# Sequence variants of a minibinder against a cyanobacterial ankyrin

The target is an ankyrin protein from Cyanobacteriota.

Target sequence: MKEHLSETTTQWLIAKAYNIQNLNCRGENGDTALMKATREGVYSVVQELIDVGVDINARNNDGNNALWFACFGNHYDLIDLLIRANINIDNQNDNGATVLMYAASAGKLEVVKLLLKHHPNLELKNLDDFTAIDFASTIEVLRILKDATKPKSR

Starting binder sequence: SPEAEAKDREYGEDIELFESYIRKRREFAMLRPPKKRRRLLAAADELEGLANQIKEALAADDYERVEELMAQFLKIFGESFRIMYMEPDN

Modelled complex:
Amino acid sequence: MKEHLSETTTQWLIAKAYNIQNLNCRGENGDTALMKATREGVYSVVQELIDVGVDINARNNDGNNALWFACFGNHYDLIDLLIRANINIDNQNDNGATVLMYAASAGKLEVVKLLLKHHPNLELKNLDDFTAIDFASTIEVLRILKDATKPKSR
Amino acid sequence: SPEAEAKDREYGEDIELFESYIRKRREFAMLRPPKKRRRLLAAADELEGLANQIKEALAADDYERVEELMAQFLKIFGESFRIMYMEPDN
């Protein structure tokens, strides 16, 4: 278990105005340092924050956790890192939307593929009763989500 | 041929799904304030026109046209996500 941050990560936190004495403190829009580092794609900072035991499942003012920022920014390495650290892949924000619904609506095929490898719950519905397949915005995303929802051959 | 029959089946299923999307979109639109409602209904009308063109292309066995129109349908449908969830109601 890692018990302290590197000097580089500490300076990053100070430069972004985060309190190094409370690593779960919230900045603008309720974003934690983990969310900010994830948005910026700074793998080493994200890894160190995870290793020192920050609240990986903290939710900002929109109800999103850090995984949303990794998907928004197409940070494939951070998506994998956060999921391996047991972030809630099925987090539903204040509209009931999951990162899979977001990625499908944005046509982010590689993000959709990566999320599907980790077996998200395909039956979750947002507040308006839509599932992830209903958000598909490209043929490729539609096809992969159709295949993921098919019953297995008997 | 068996391959043509499989394509017709797959595209037929896709058309049924798209028609359900149009119905869902119209129902959802009726629950929104007038500005969003008008935009969502206009998108649903455009999607309905595309669905009809897809059916016509499939009846003509023009599978390249079918996929081109399906891509247009999905693009318009997916972009309305921003209207529904990312823009203010007023």

All structures and binding outcomes here are computational predictions, and none has been measured.

## Design 1: L74M

The starting binder serves as the first baseline. L74M replaces its Leu74, which lies on helix 3 against target Ser137, Thr138, Ile139 and Leu142. Predicted binding after the mutation is weaker. No reliable pose emerges, so the new contacts are unknown. Flexible methionine may fit this patch less well than compact, branched leucine.

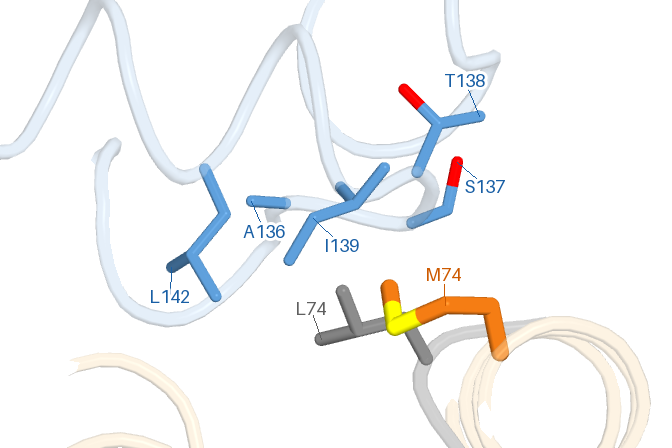
L74M near target Ser137, Thr138, Ile139 and Leu142, with the old side chain gray, the new one orange and target residues blue. Throughout, dashed lines are the polar contacts of just the one model drawn; the discussion ignores those that don't recur across predictions.

## Design 2: G78T

Binder Gly78, on helix 3, only grazes target Ser137. G78T yields a binder that is expected to grip the target less firmly than the baseline. The complex cannot be modelled with confidence. One possibility is that threonine, which branches close to the backbone, is too bulky here.

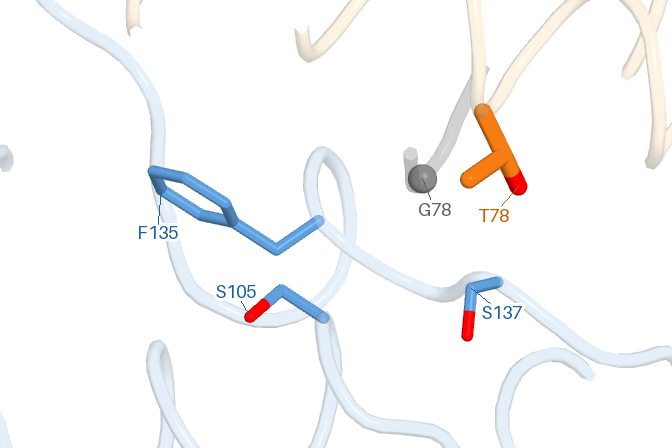
G78T with target Ser105, Phe135 and Ser137.

## Design 3: E13R and F18L

On binder helix 1, E13R reverses a charge at the fringe of target Lys146, while F18L removes a ring resting on target Leu142. With both in place, the binder is predicted to underperform the baseline. Its placement is uncertain. Charge repulsion or poorer hydrophobic packing could be responsible, but the two are not separated.

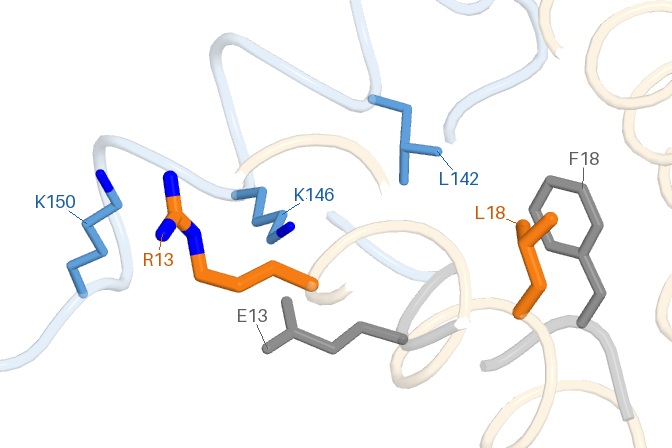
E13R and F18L with target Leu142, Lys146 and Lys150.

## Design 4: E67D

E67D shortens binder Glu67, a helix 3 residue in light contact with target Ile139. Computed binding after the mutation is weaker, and no dependable pose is found. Since the charge is preserved, aspartate's shorter reach or lower helix propensity may be the cause.

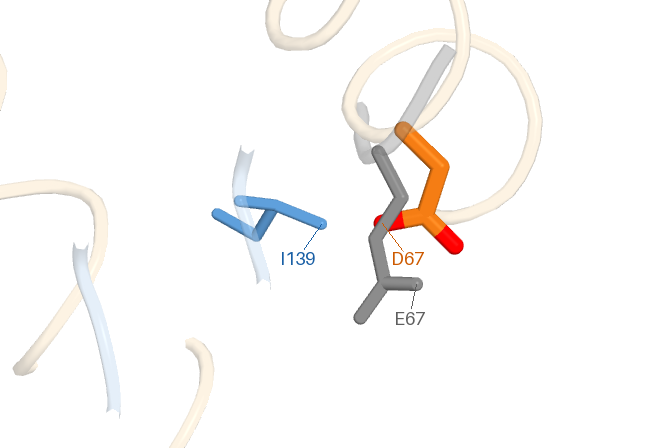
E67D with target Ile139.

## Design 5: F18I

This design changes only binder Phe18, the partner of target Leu142. F18I yields a binder with a looser predicted grip than the baseline. The bound arrangement is unresolved. Isoleucine is still hydrophobic, which suggests that the size or flat shape of the ring matters.

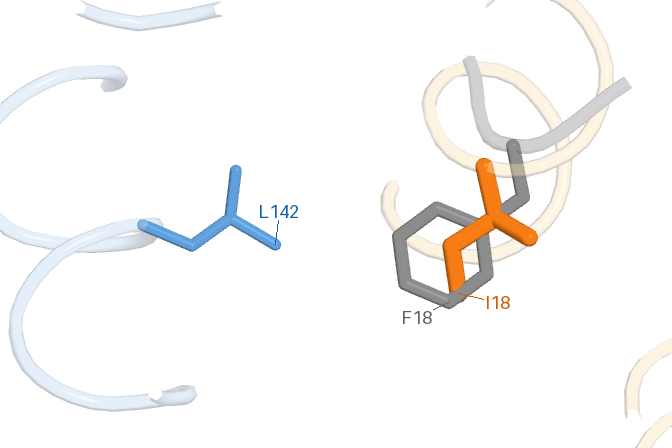
F18I with target Leu142.

## Design 6: L74G

L74G removes the binder side chain that covers target Ser137, Thr138, Ile139 and Leu142. With it in place, the modelled binder appears to match the baseline, and the mutation is not kept.

The pose shifts, leaving Gly74 just brushing target Ser105, Ala106 and Ser137. Binder Tyr11 and Asp14 now meet target Ile139, and binder Leu17 takes over from Phe18 against target Leu142. The salt bridge from binder Lys24 to target Asp134 is lost. The new contacts probably offset the losses, so the tie need not mean that leucine contributes nothing.

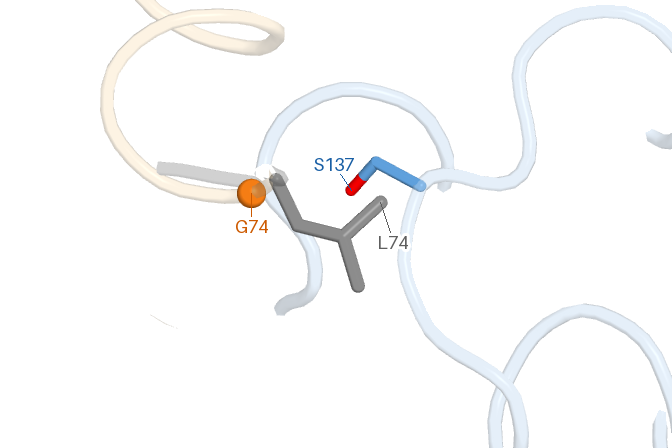
L74G with target Ser137, the old binder overlaid on the new pose.

## Design 7: M70Q and Y85H

On binder helix 3, Met70 lies against target Ile139, and Tyr85 hydrogen-bonds to target Asn126 and Asp128. Predicted binding after M70Q and Y85H is weaker. There is no trustworthy pose to inspect. Glutamine is a polar partner for isoleucine, and histidine may be too short for tyrosine's hydrogen bonds, so either could contribute.

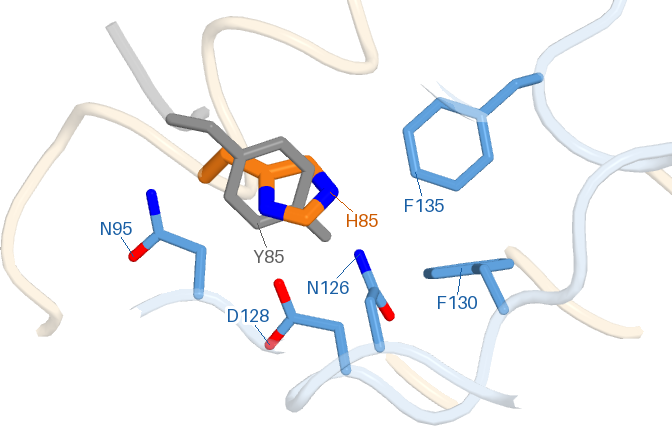
Y85H with target Asn95, Asn126, Asp128, Phe130 and Phe135.

## Design 8: G78S

G78S adds a small side chain where binder Gly78 skims target Ser137. It yields a binder expected to grip just as firmly as the baseline, which stays unchanged. Ser78 now sits against that target serine without evident benefit. Taken with G78T, this suggests room for a small residue but not a branched one.

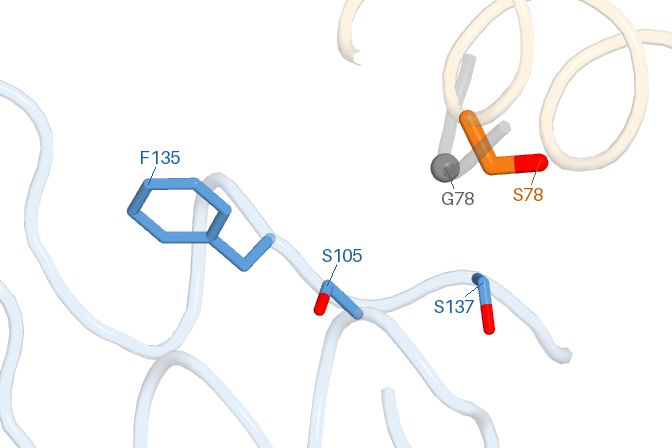
G78S with target Ser105, Phe135 and Ser137.

## Design 9: E67R and A71D

Binder Glu67 lightly touches target Ile139, and Ala71, a helical turn away, rests directly on it. With E67R and A71D in place, the binder is predicted to fall short of the baseline. No pose is well defined. Pressing a charged aspartate against isoleucine is plausibly costly, although the arginine may also matter.

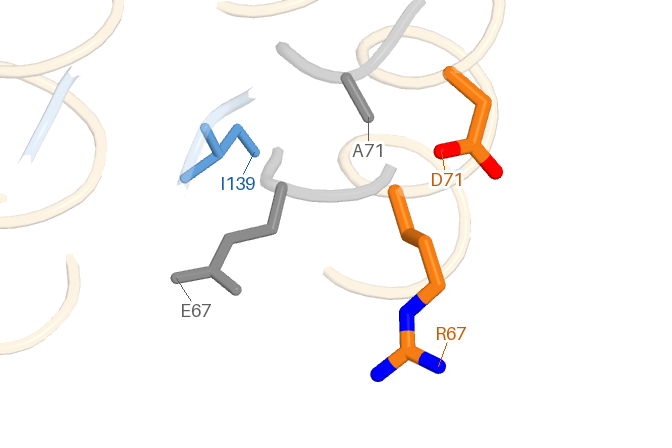
A71D and E67R with target Ile139.

## Design 10: L31K

Binder Leu31, at the end of helix 1, has no consistent contact with the target. Computed binding after L31K is much stronger, and this design becomes the baseline.

Lys31 has no consistent partner either. Elsewhere, binder Lys24 and Phe77 gain packing against target Asp134, and binder Tyr85 against target Phe130, while binder Leu74 loses target Leu142. A positive charge may suit the acidic target loop containing Asp128 and Asp129, but the contacts do not directly explain so large a gain.

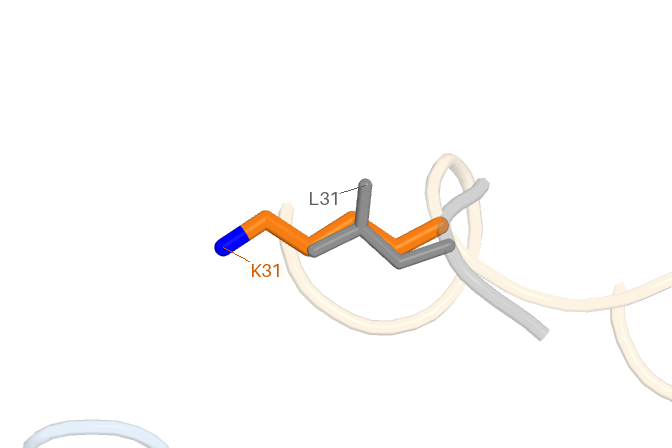
L31K, with no target residue near enough to be drawn.

## Design 11: Y85F

In the new baseline, binder Tyr85 hydrogen-bonds to target Asn126 and Asp128 and lies against target Phe130 and Phe135. Y85F removes only its hydroxyl, yielding a binder predicted to grip far less firmly.

The ring keeps both aromatic partners, and binder Phe81 gains contact with target Asp134, but the hydrogen bonds disappear. They appear to supply something that ring packing cannot replace, and Tyr85 is retained.

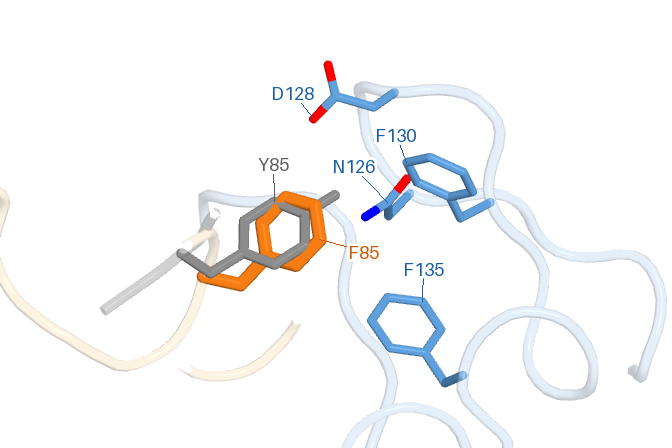
Y85F with target Asn126, Asp128, Phe130 and Phe135.

## Design 12: L74S

Binder Leu74 now contacts target Ser137, Thr138 and Ile139. With L74S in place, the modelled binder underperforms the baseline by a wide margin.

Of those partners, Ser74 keeps only Ile139. Binder Phe18 and Phe73 also reach that residue, and binder Leu17 meets target Leu142, but the salt bridges from binder Glu10 to target Arg143 and binder Glu13 to target Lys146 break. As with glycine, a small residue seems to let the interface rearrange, though on this baseline the new contacts apparently fail to compensate.

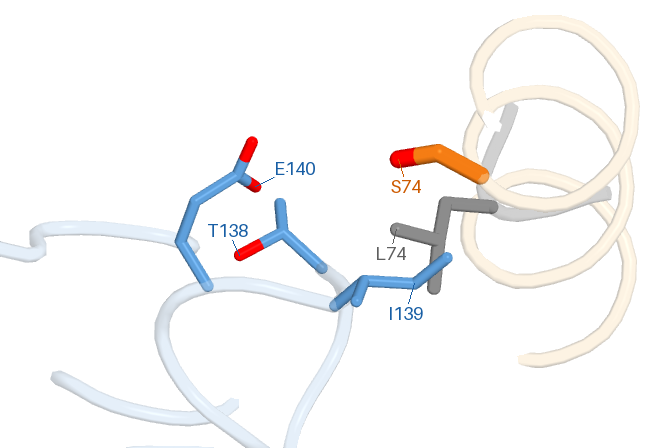
L74S with target Thr138, Ile139 and Glu140, the old binder overlaid on the new pose.

## Design 13: K24R and A71L

Binder Lys24 lies against target Phe130 and Asp134, forming a salt bridge with the latter, while binder Ala71 now only grazes target Ile139. Predicted binding after K24R and A71L is weaker.

Arg24 keeps the salt bridge and the Phe130 contact, and trades packing on Asp134 for a hydrogen bond to the backbone of target Asp129. Leu71 remains a marginal contact. These changes do not clearly explain the loss, and neither mutation is kept.

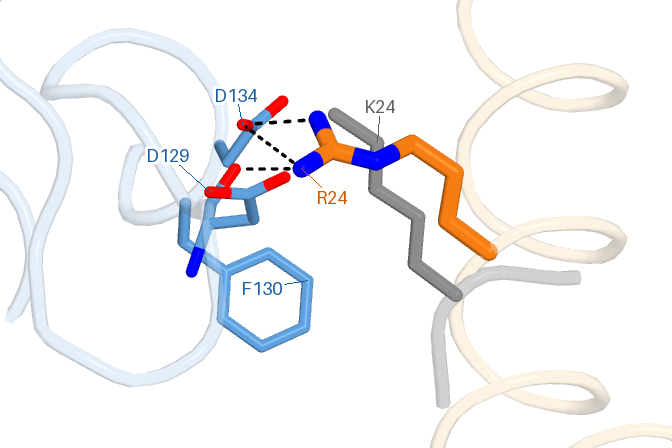
K24R with target Asp129, Phe130 and Asp134.

## Design 14: F28A and F77V

Binder Phe28, on helix 1, contacts target Asp128 and Phe130, while binder Phe77, on helix 3, contacts target Asp134 and Ala136. Together, F28A and F77V yield a binder expected to grip far more firmly, and it becomes the baseline.

Ala28 keeps both partners, and Val77 meets target Phe135. Binder Lys31 now forms a salt bridge with target Asp128, and binder Lys24 exchanges packing on target Asp134 for a hydrogen bond to the backbone of target Asp129. Binder Tyr21 loses its hydrogen bond to the backbone of target Ile133 but gains target Phe130, which binder Met84 leaves. Smaller side chains may let the helices settle better against the target loop, though neither mutation can be credited alone.

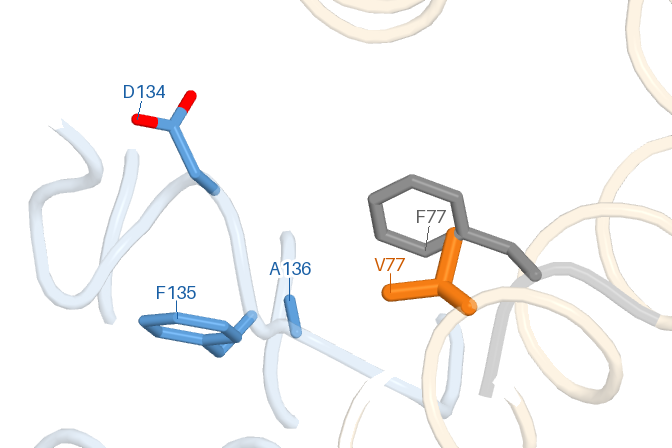
F77V with target Asp134, Phe135 and Ala136.

## Design 15: R25L

Binder Arg25, on helix 1, rests on target Phe130. With R25L in place, the binder is predicted to outbind the baseline, and the mutation is kept.

Leu25 itself scarcely reaches Phe130, but binder Met84 regains that contact and binder Leu17 meets target Ile133. The benefit may be indirect, with an uncharged, helix-favoring residue helping its surroundings pack.

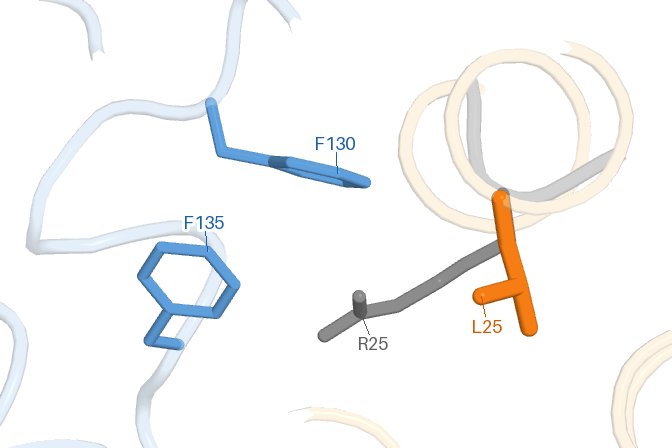
R25L with target Phe130 and Phe135.

## What the target wants from a binder

Design 15 is the best overall. It carries R25L, F28A, L31K and F77V, has a confidently modelled interface, and is predicted to bind far better than the start.

Final binder sequence: SPEAEAKDREYGEDIELFESYIRKLREAAMKRPPKKRRRLLAAADELEGLANQIKEALAADDYERVEELMAQFLKIVGESFRIMYMEPDN

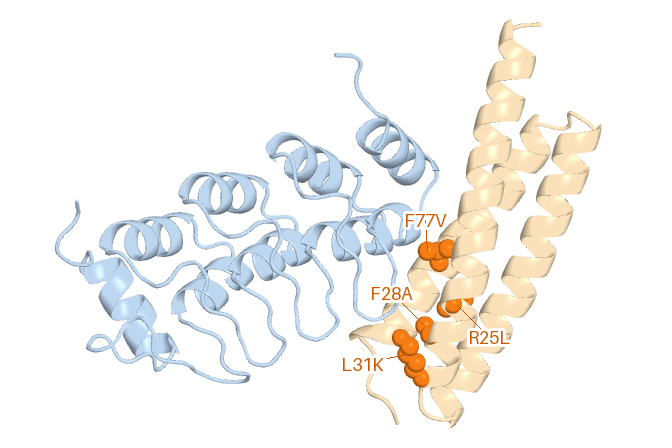
The final complex, with the target pale blue, the binder pale orange and side chains that differ from the start as orange spheres.

Along the target's acidic stretch, the predictions favor hydrogen-bond donors and positive charges. The clearest case is binder Tyr85, whose hydroxyl reaches target Asn126 and Asp128. Binder Lys31 and Arg32 also pair with target Asp128, and binder Lys24 with target Asp134. Target Arg143 and Lys146 call for the opposite charge, supplied by binder Glu10, Glu13 and Asp14.

Between these charged regions, the predictions favor well-fitted hydrophobic side chains. Binder Phe18, Met70 and Leu74 cover the patch around target Ile139 and Leu142, binder Val77 and Phe81 meet target Phe135, and binder Tyr21 and Met84 meet target Phe130. The binder also fares best with leucine at 25, the smaller pair Ala28 and Val77, and glycine or serine at 78.

On the binder, the predictions argue against removing the Tyr85 hydroxyl, replacing Leu74 or the Phe18 ring, shortening Glu67, and placing threonine at 78.